Reading a designed interface on a tetratricopeptide repeat protein

The target is a tetratricopeptide repeat protein from Streptomyces, a chain of paired helices. The site to be covered poses a mixed chemical problem: greasy side chains sit close to both acids and arginines, with a polar loop along one edge. A binder has to bury the greasy parts while giving each nearby charge a suitable partner.

The target sequence: MAWIASERGDHYRLTGRHEEASAALRDCLSREPEDANSWAILGELHRLRGEYEEALRHLDHALSPSPDYGYAYAERARVYVALGRTEEARADLERSPTRDGS

The site includes target W3, L14, A74, A77, V81 and L93, which offer nonpolar surface. Among them lie the acids E7, D10 and E94 and the arginines R13, R78, R90 and R99. The loop residues D68, Y69, P97 and T98 add backbone and polar groups.

The binder is a small helical protein of 91 residues, and its starting sequence is: DNWEDVLNIVVAAYDDEKEVYRRLLEEDDEEEMRKIMEEAVETIRKKYEEKLEEVIKSMDEEDRERVREIFEDLMNYIAERLEKLIEEKVQ

Two of its helices, the first and the third, do the work discussed here. In the starting model, binder W3, L7, V10 and V11 cover nonpolar surface, while K18 pairs with target D10, D15 with target R13, and R66 with target E94. Structures and outcomes alike are computed, not measured: each effect comes from comparing how a structure prediction model scores the interface before and after a change. In each round, substitutions are made on the current lead, which at first is the starting design. Both chains use similar numbers, so watch which protein a residue belongs to.

The first round makes two substitutions on the binder's first helix, E4Y and K18M. The pair ranks worse than the current lead, so neither is kept. E4 rests against target V81, and Y4 hardly meets it. K18 forms a salt bridge with target D10 and lies along target Y71, although target R13 is an unfavorable positive neighbor. M18 has only slight contact with D10 and N37. Binder Y77 gains a hydrogen bond to the backbone of D68, but that does not rescue the ranking. A likely factor is that methionine has no charge to offer D10, though the two changes cannot be separated here.

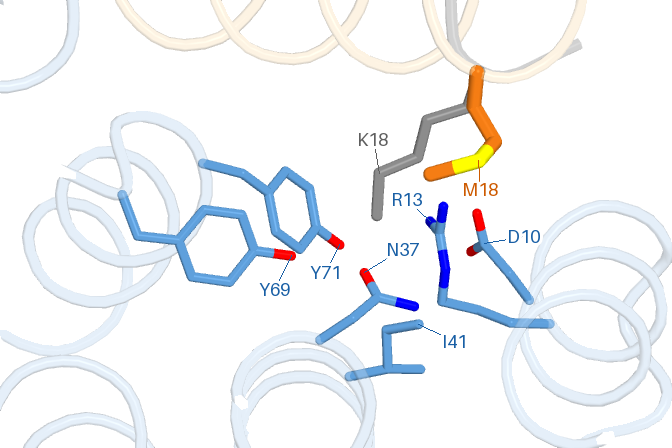
Close-up of K18M, with the old side chain gray, the new one orange and target residues, including D10, R13, N37 and Y71, in blue. Only one of the repeated predictions is pictured each time, with dashes for its possible hydrogen bonds; the text goes by what most predictions agree on, which may be fewer bonds.

Round two combines Y14A on the first helix with R66L on the third. Together they rank far worse, and the lead is unchanged. Binder Y14 lies against target G70, Y71 and A74, while R66 forms a salt bridge with target E94. With both replaced, the prediction does not settle on a trustworthy arrangement, so new contacts cannot be read. The pair removes an aromatic ring and a positive charge at once, and either loss could plausibly matter.

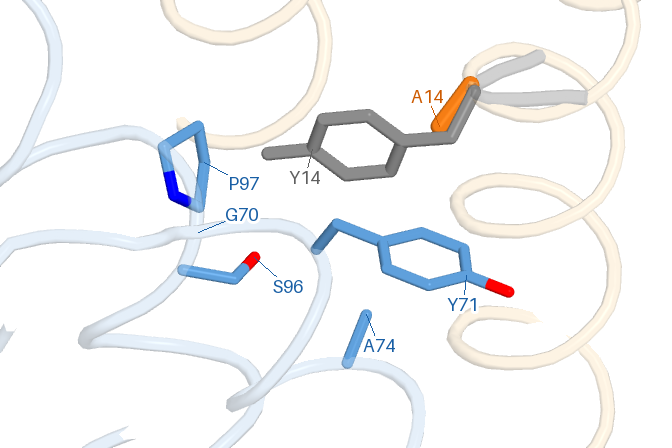
Close-up of Y14A, the variant laid onto the earlier design's pose, with target G70, Y71, A74, S96 and P97.

Next comes E80L, on the third helix. It ranks about the same as the current lead and is not carried forward. Neither the glutamate nor the leucine holds a lasting contact with the target in these models, which fits the flat result. The one recorded gain is elsewhere, where binder R22 comes to rest against target H11.

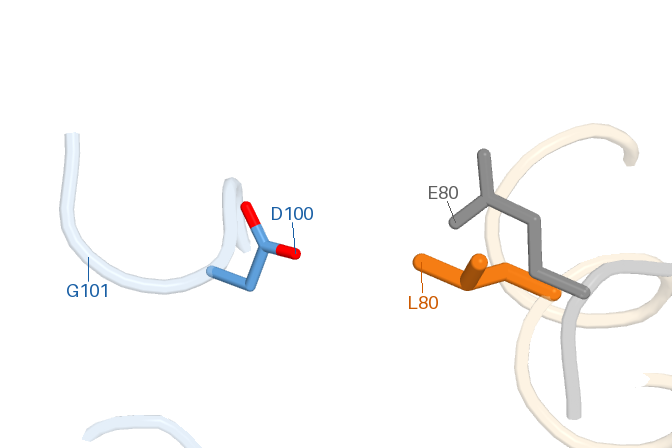
Close-up of E80L, with target D100 and G101.

The fourth round tries R81N, one residue further along the same helix. This substitution is predicted to boost binding by a large margin, and it becomes the current lead. R81 makes no lasting contact, whereas N81 hydrogen-bonds to target R99. Binder L7 also reaches target A74, E19 reaches target L14, and Y77 hydrogen-bonds to the backbone of D68. In exchange, binder I70 gives up its contacts with L93, E94 and P97. One inference is that a neutral, polar side chain suits the neighborhood of R99 better than a second arginine, since like charges repel.

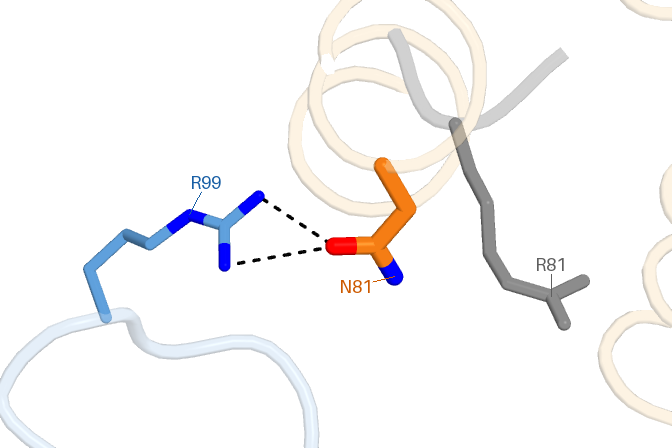
Close-up of R81N, with target R99.

With N81 in place, round five returns to the first helix with Y14H. It ranks far worse and is dropped. In the current lead, Y14 touches target G70, Y71 and A74, and it hydrogen-bonds to S96 and to the backbone of S96. The histidine version yields no dependable pose, so its contacts stay unknown. Histidine is also aromatic, but it is smaller and more polar than tyrosine, which may make it a poorer cover for this patch.

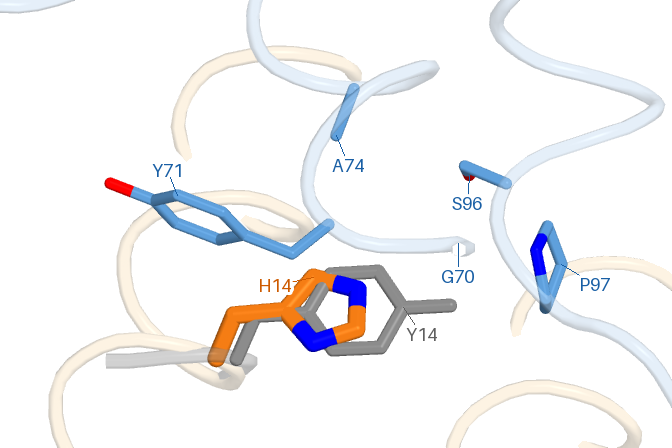
Close-up of Y14H, with target G70, Y71, A74, S96 and P97.

Round six changes E17H, also on the first helix. Predicted binding diminishes greatly, and E17 stays. Position 17 has no lasting target contact before or after, so its own surroundings do not explain the result. The changes appear elsewhere: binder Y14 loses its hydrogen bond to S96, and Y77 loses those to the backbone of D68 and G70, while I70 picks up contacts with L93 and E94. The lost hydrogen bonds are consistent with the drop, but why a change at 17 would disturb them is not clear.

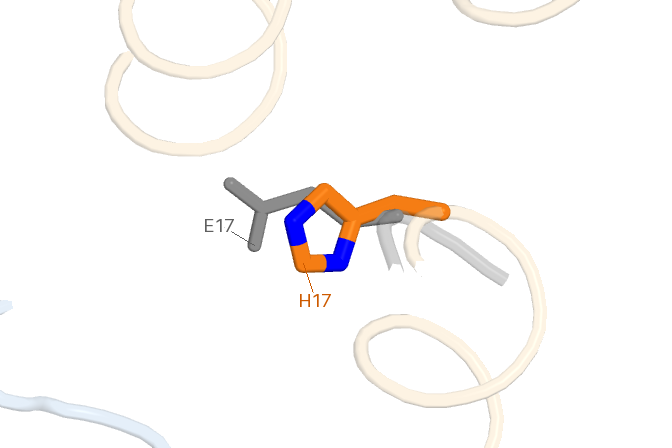
Close-up of E17H, where no target residue is close enough to be drawn.

Round seven keeps E17H in play and adds Y77S on the third helix. The double variant ranks far worse than the current lead, which stands. Binder Y77 hydrogen-bonds to the backbone of D68 and G70 and lies against target G70, P97 and R99. Serine is much smaller and has no ring, so it would be expected to cover less of that surface, but the model gives no reliable pose to check. Since E17H alone already ranks far worse, this round cannot show what Y77S costs.

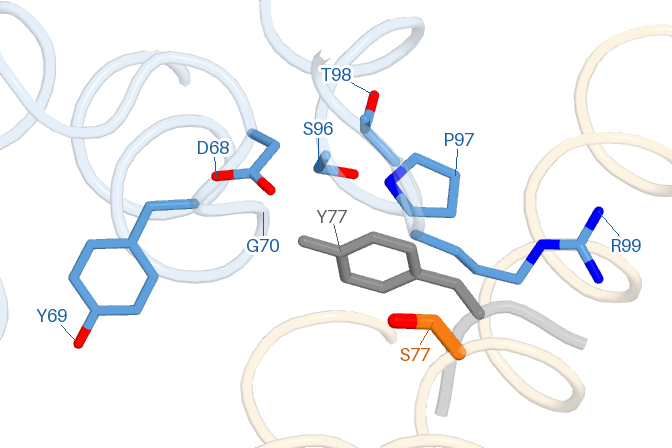
Close-up of Y77S, with target residues including D68, G70, P97, T98 and R99.

In round eight R66L is tried by itself. It ranks far worse, and R66 is retained. The arginine both touches target E94 and forms a salt bridge with it; leucine cannot supply the positive charge, which probably matters here. The variant's pose is too uncertain to describe. The result also helps with round two: this change alone can be costly, at least with N81 present, although that does not clear Y14A of blame.

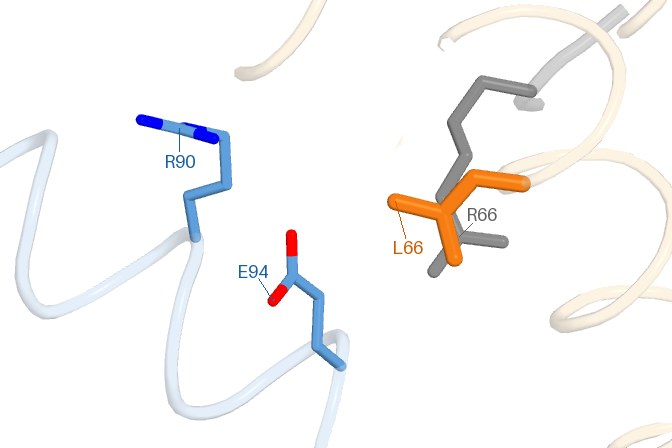
Close-up of R66L, with target R90 and E94.

Round nine makes a gentle change on the first helix, V11I. The variant ranks worse, and the valine remains. V11 sits against target A74 and R78; I11 keeps both and adds E75. Elsewhere, binder I70 gains contact with E94 while Y77 loses its contact with P97. Isoleucine is just slightly larger than valine, and more contact at the site does not bring a better ranking. The contacts offer no firm explanation.

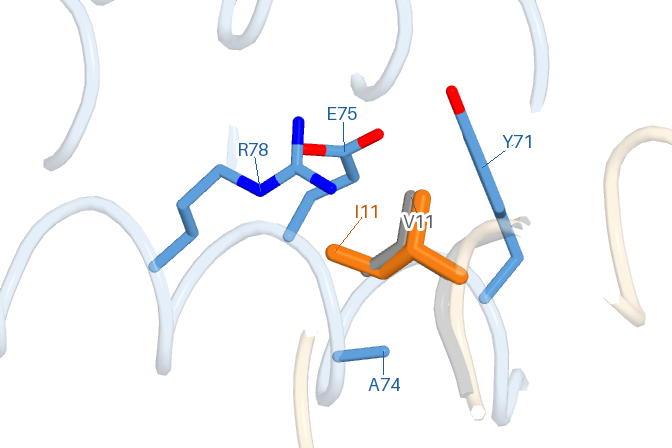
Close-up of V11I, with target Y71, A74, E75 and R78.

The tenth round reverses a charge with K18E. It is predicted to diminish binding severely, so the lysine is kept. In the current lead, K18 pairs with target D10, lies against D10 and Y71, and hydrogen-bonds to N37 and Y69. Glutamate would put a negative charge where a positive one meets an aspartate, and repulsion is the natural inference. No dependable arrangement emerges for the variant.

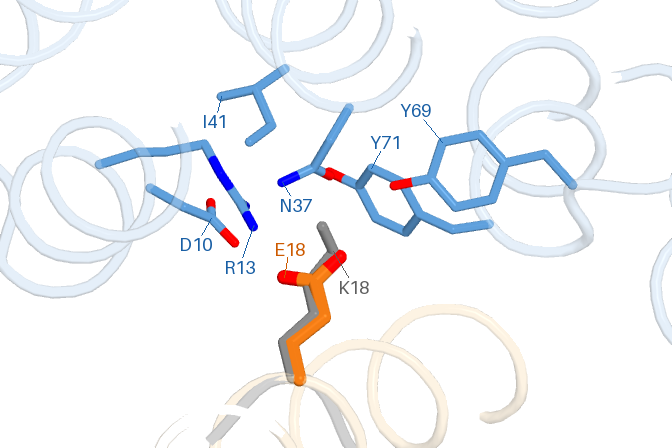
Close-up of K18E, the variant laid onto the earlier design's pose, with target residues including D10, R13, N37, Y69 and Y71.

Round eleven pairs two conservative substitutions on the third helix, I70V and Y77F. They rank worse together, and neither is adopted. V70 actually makes firmer contact than I70 did, meeting target L93, E94 and P97. F77 still lies against P97 and R99 but loses contact with G70 and both hydrogen bonds, to the backbone of D68 and G70. Phenylalanine lacks tyrosine's hydroxyl, so that polar loss is a reasonable suspect. Still, the changes came together, and binder L7 and E19 also lose their contacts with A74 and L14.

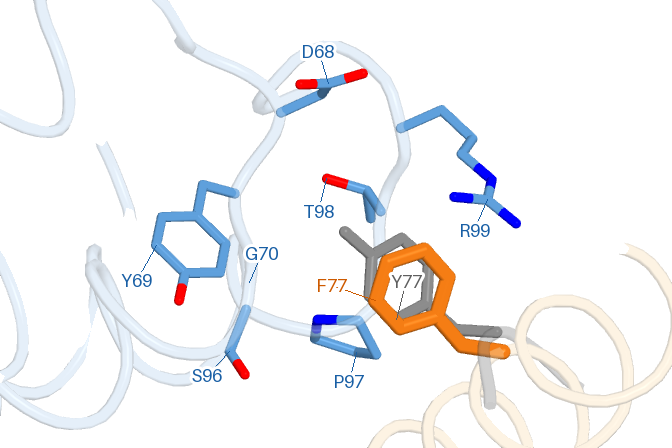
Close-up of Y77F, with target residues including D68, G70, P97, T98 and R99.

Round twelve substitutes W3Q and R22H, both on the first helix. The result ranks far worse, leaving the lead as it was. Binder W3 covers target R90 and L93, and R22 forms a salt bridge with target E7. Glutamine gives up a large aromatic surface, and histidine is a less dependable positive charge than arginine. Either could contribute, but the pair is not separated and the variant's pose is not reliable.

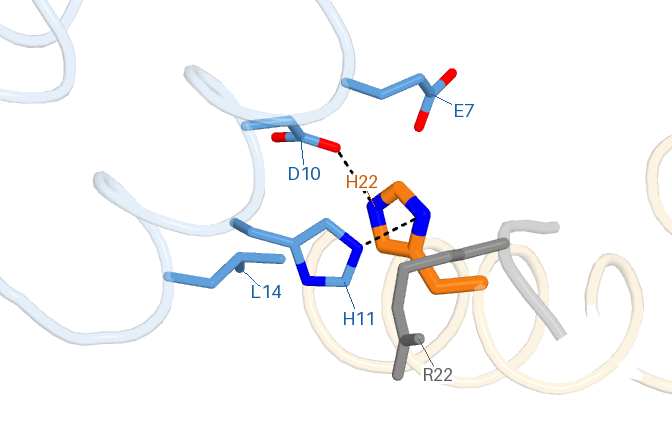
Close-up of R22H, with target E7, D10, H11 and L14.

Round thirteen tests K18Q, which keeps a polar side chain but removes the charge. It ranks far worse, and K18 stays again. Q18 still touches target D10, yet the salt bridge, the contact with Y71 and the hydrogen bonds to N37 and Y69 are gone. Binder L7, E19 and N81 lose contacts with A74, L14 and R99 as well, while I70 gains L93. Polarity alone seems not to replace a positive charge opposite D10.

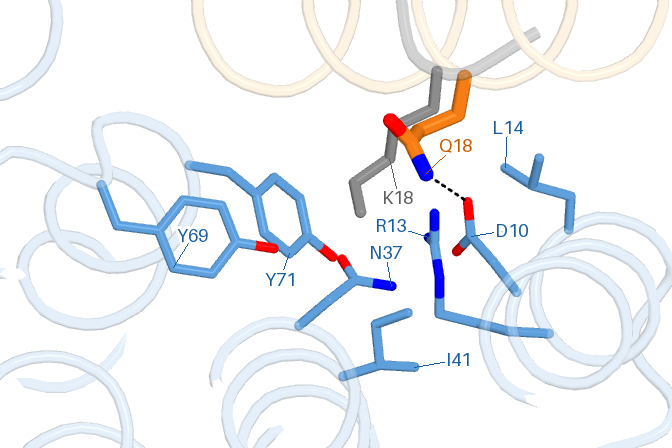
Close-up of K18Q, with target residues including D10, R13, N37, Y69 and Y71.

Round fourteen combines N8D on the first helix with D73A on the third. The pair ranks better, and both changes join N81 in the current lead. N8 makes only passing contact with target R78, while D8 forms a salt bridge with it. D73 and A73 both rest against target P97. A new acid facing an arginine is the clearest gain, but the benefit belongs to the pair, since neither change is tested alone.

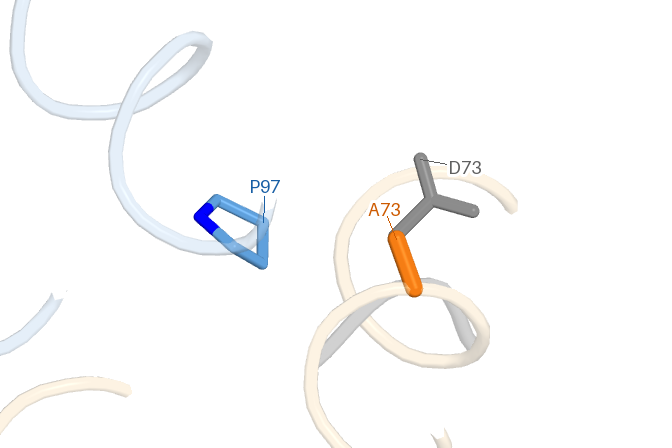
Close-up of D73A, with target P97.

From this new lead, round fifteen tries L7Y on the first helix. It ranks far worse and is not kept. Binder L7 sits among target A74, A77, R78 and L93. Tyrosine is bulkier and carries a polar hydroxyl, so it may not fit this mostly nonpolar spot, but no trustworthy pose is available to confirm that.

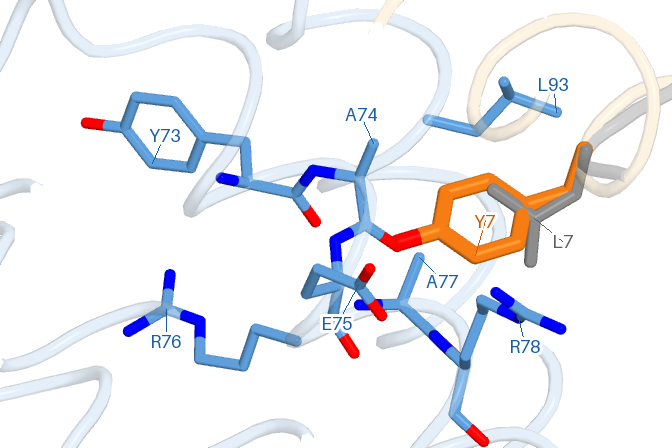
Close-up of L7Y, the variant laid onto the earlier design's pose, with target residues including A74, A77, R78 and L93.

Round sixteen brings Y14H back, now with D1N in the loop at the binder's start. The combination ranks far worse, and both original residues stay. D1 has no lasting target contact, while Y14 still holds its patch of G70, Y71 and A74 and its hydrogen bonds at S96. The pose is again undependable. Y14H alone ranked far worse on the earlier lead, so it is a plausible cause, while the effect of D1N remains unknown.

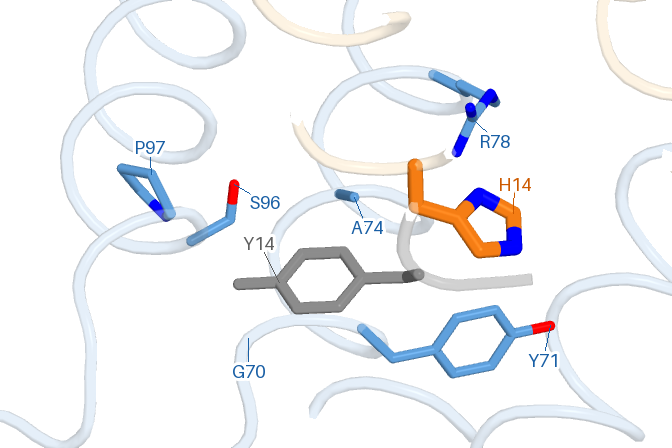
Close-up of Y14H, with target residues including G70, Y71, A74, R78 and S96.

Round seventeen joins L7A to Y14H. Predicted binding again falls sharply, and the lead holds. This time the contacts can be read. A7 keeps only L93 out of the four target residues that L7 touches. H14 retains G70, Y71 and a hydrogen bond to S96, but loses A74 and the hydrogen bond to the backbone of S96. Binder N81 loses R99, and V11 gains E75. Less nonpolar cover from the small alanine is a sensible partial reason, though the two changes cannot be weighed separately.

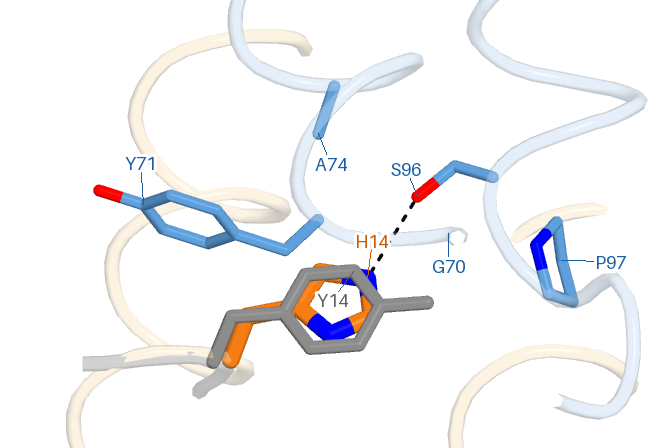
Close-up of Y14H, with target G70, Y71, A74, S96 and P97.

Round eighteen shortens a side chain on the first helix with V10A. It ranks far worse, so V10 is retained. Valine rests against target L93, whereas alanine scarcely reaches it, and binder K18 loses its hydrogen bond to N37. The smaller side chain probably leaves L93 less well covered.

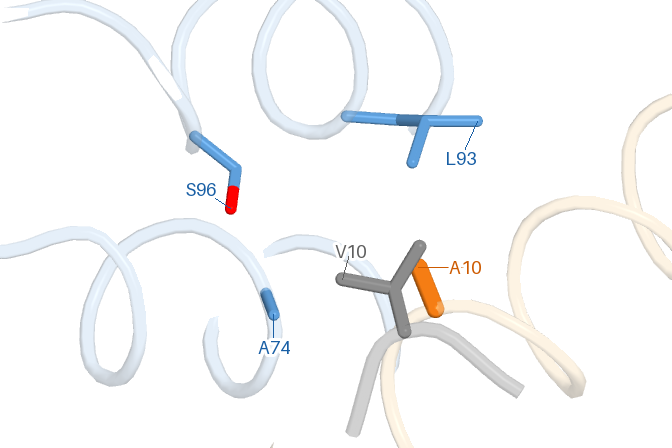
Close-up of V10A, with target A74, L93 and S96.

The best design overall is therefore the lead from round fourteen, which differs from the start by R81N, N8D and D73A and is predicted to be far better than it. Its sequence: DNWEDVLDIVVAAYDDEKEVYRRLLEEDDEEEMRKIMEEAVETIRKKYEEKLEEVIKSMDEEDRERVREIFEALMNYIAENLEKLIEEKVQ

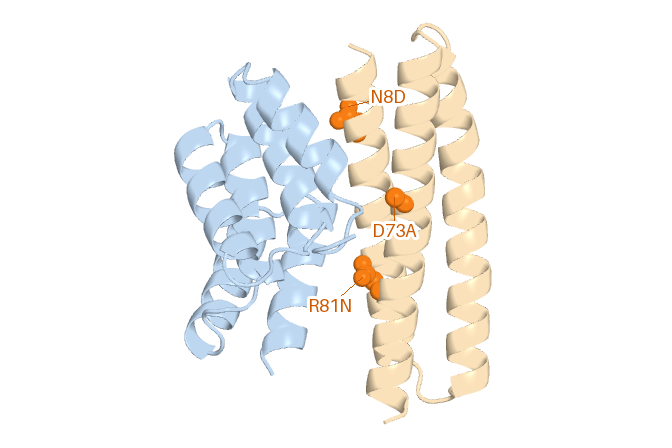
The whole final complex, with the target pale blue, the binder pale orange and the side chains that differ from the start as orange spheres.

What, then, does this target want from a binder? The predictions favor a nonpolar strip on the first helix. Leucine at 7 and valine at 10 and 11 cover target A74, A77 and L93 and the flank of R78. Alanine at 10 ranks far worse, and isoleucine at 11 ranks worse, so size matters in both directions. At 7, tyrosine alone ranks far worse; alanine was seen only alongside Y14H. W3 appears useful against R90 and L93, but it was tested only together with a change at R22.

Position 14 favors tyrosine, which combines a ring over G70, Y71 and A74 with hydrogen bonds at S96. Histidine ranks far worse alone, and alanine does so in a pair. Tyrosine also looks suitable at 77, near D68, G70 and P97, although both of its replacements came with other changes.

Charges should complement the target. The predictions favor a positive side chain at 18 facing D10, where glutamate and glutamine each rank far worse, and an arginine at 66 facing E94. An acid at 8 can pair with R78, though its benefit was seen only together with D73A. Near R99, asparagine at 81 ranks far better than arginine. In the final model E80 also pairs with R99, so the earlier neutral result for E80L may not carry over.

What to avoid, then, is removing or reversing a charge that has a partner, trimming the nonpolar strip, or assuming that extra contact means a better interface. E17 adds a caution: a position without direct target contact can still matter greatly in the predictions, for reasons the contacts do not reveal.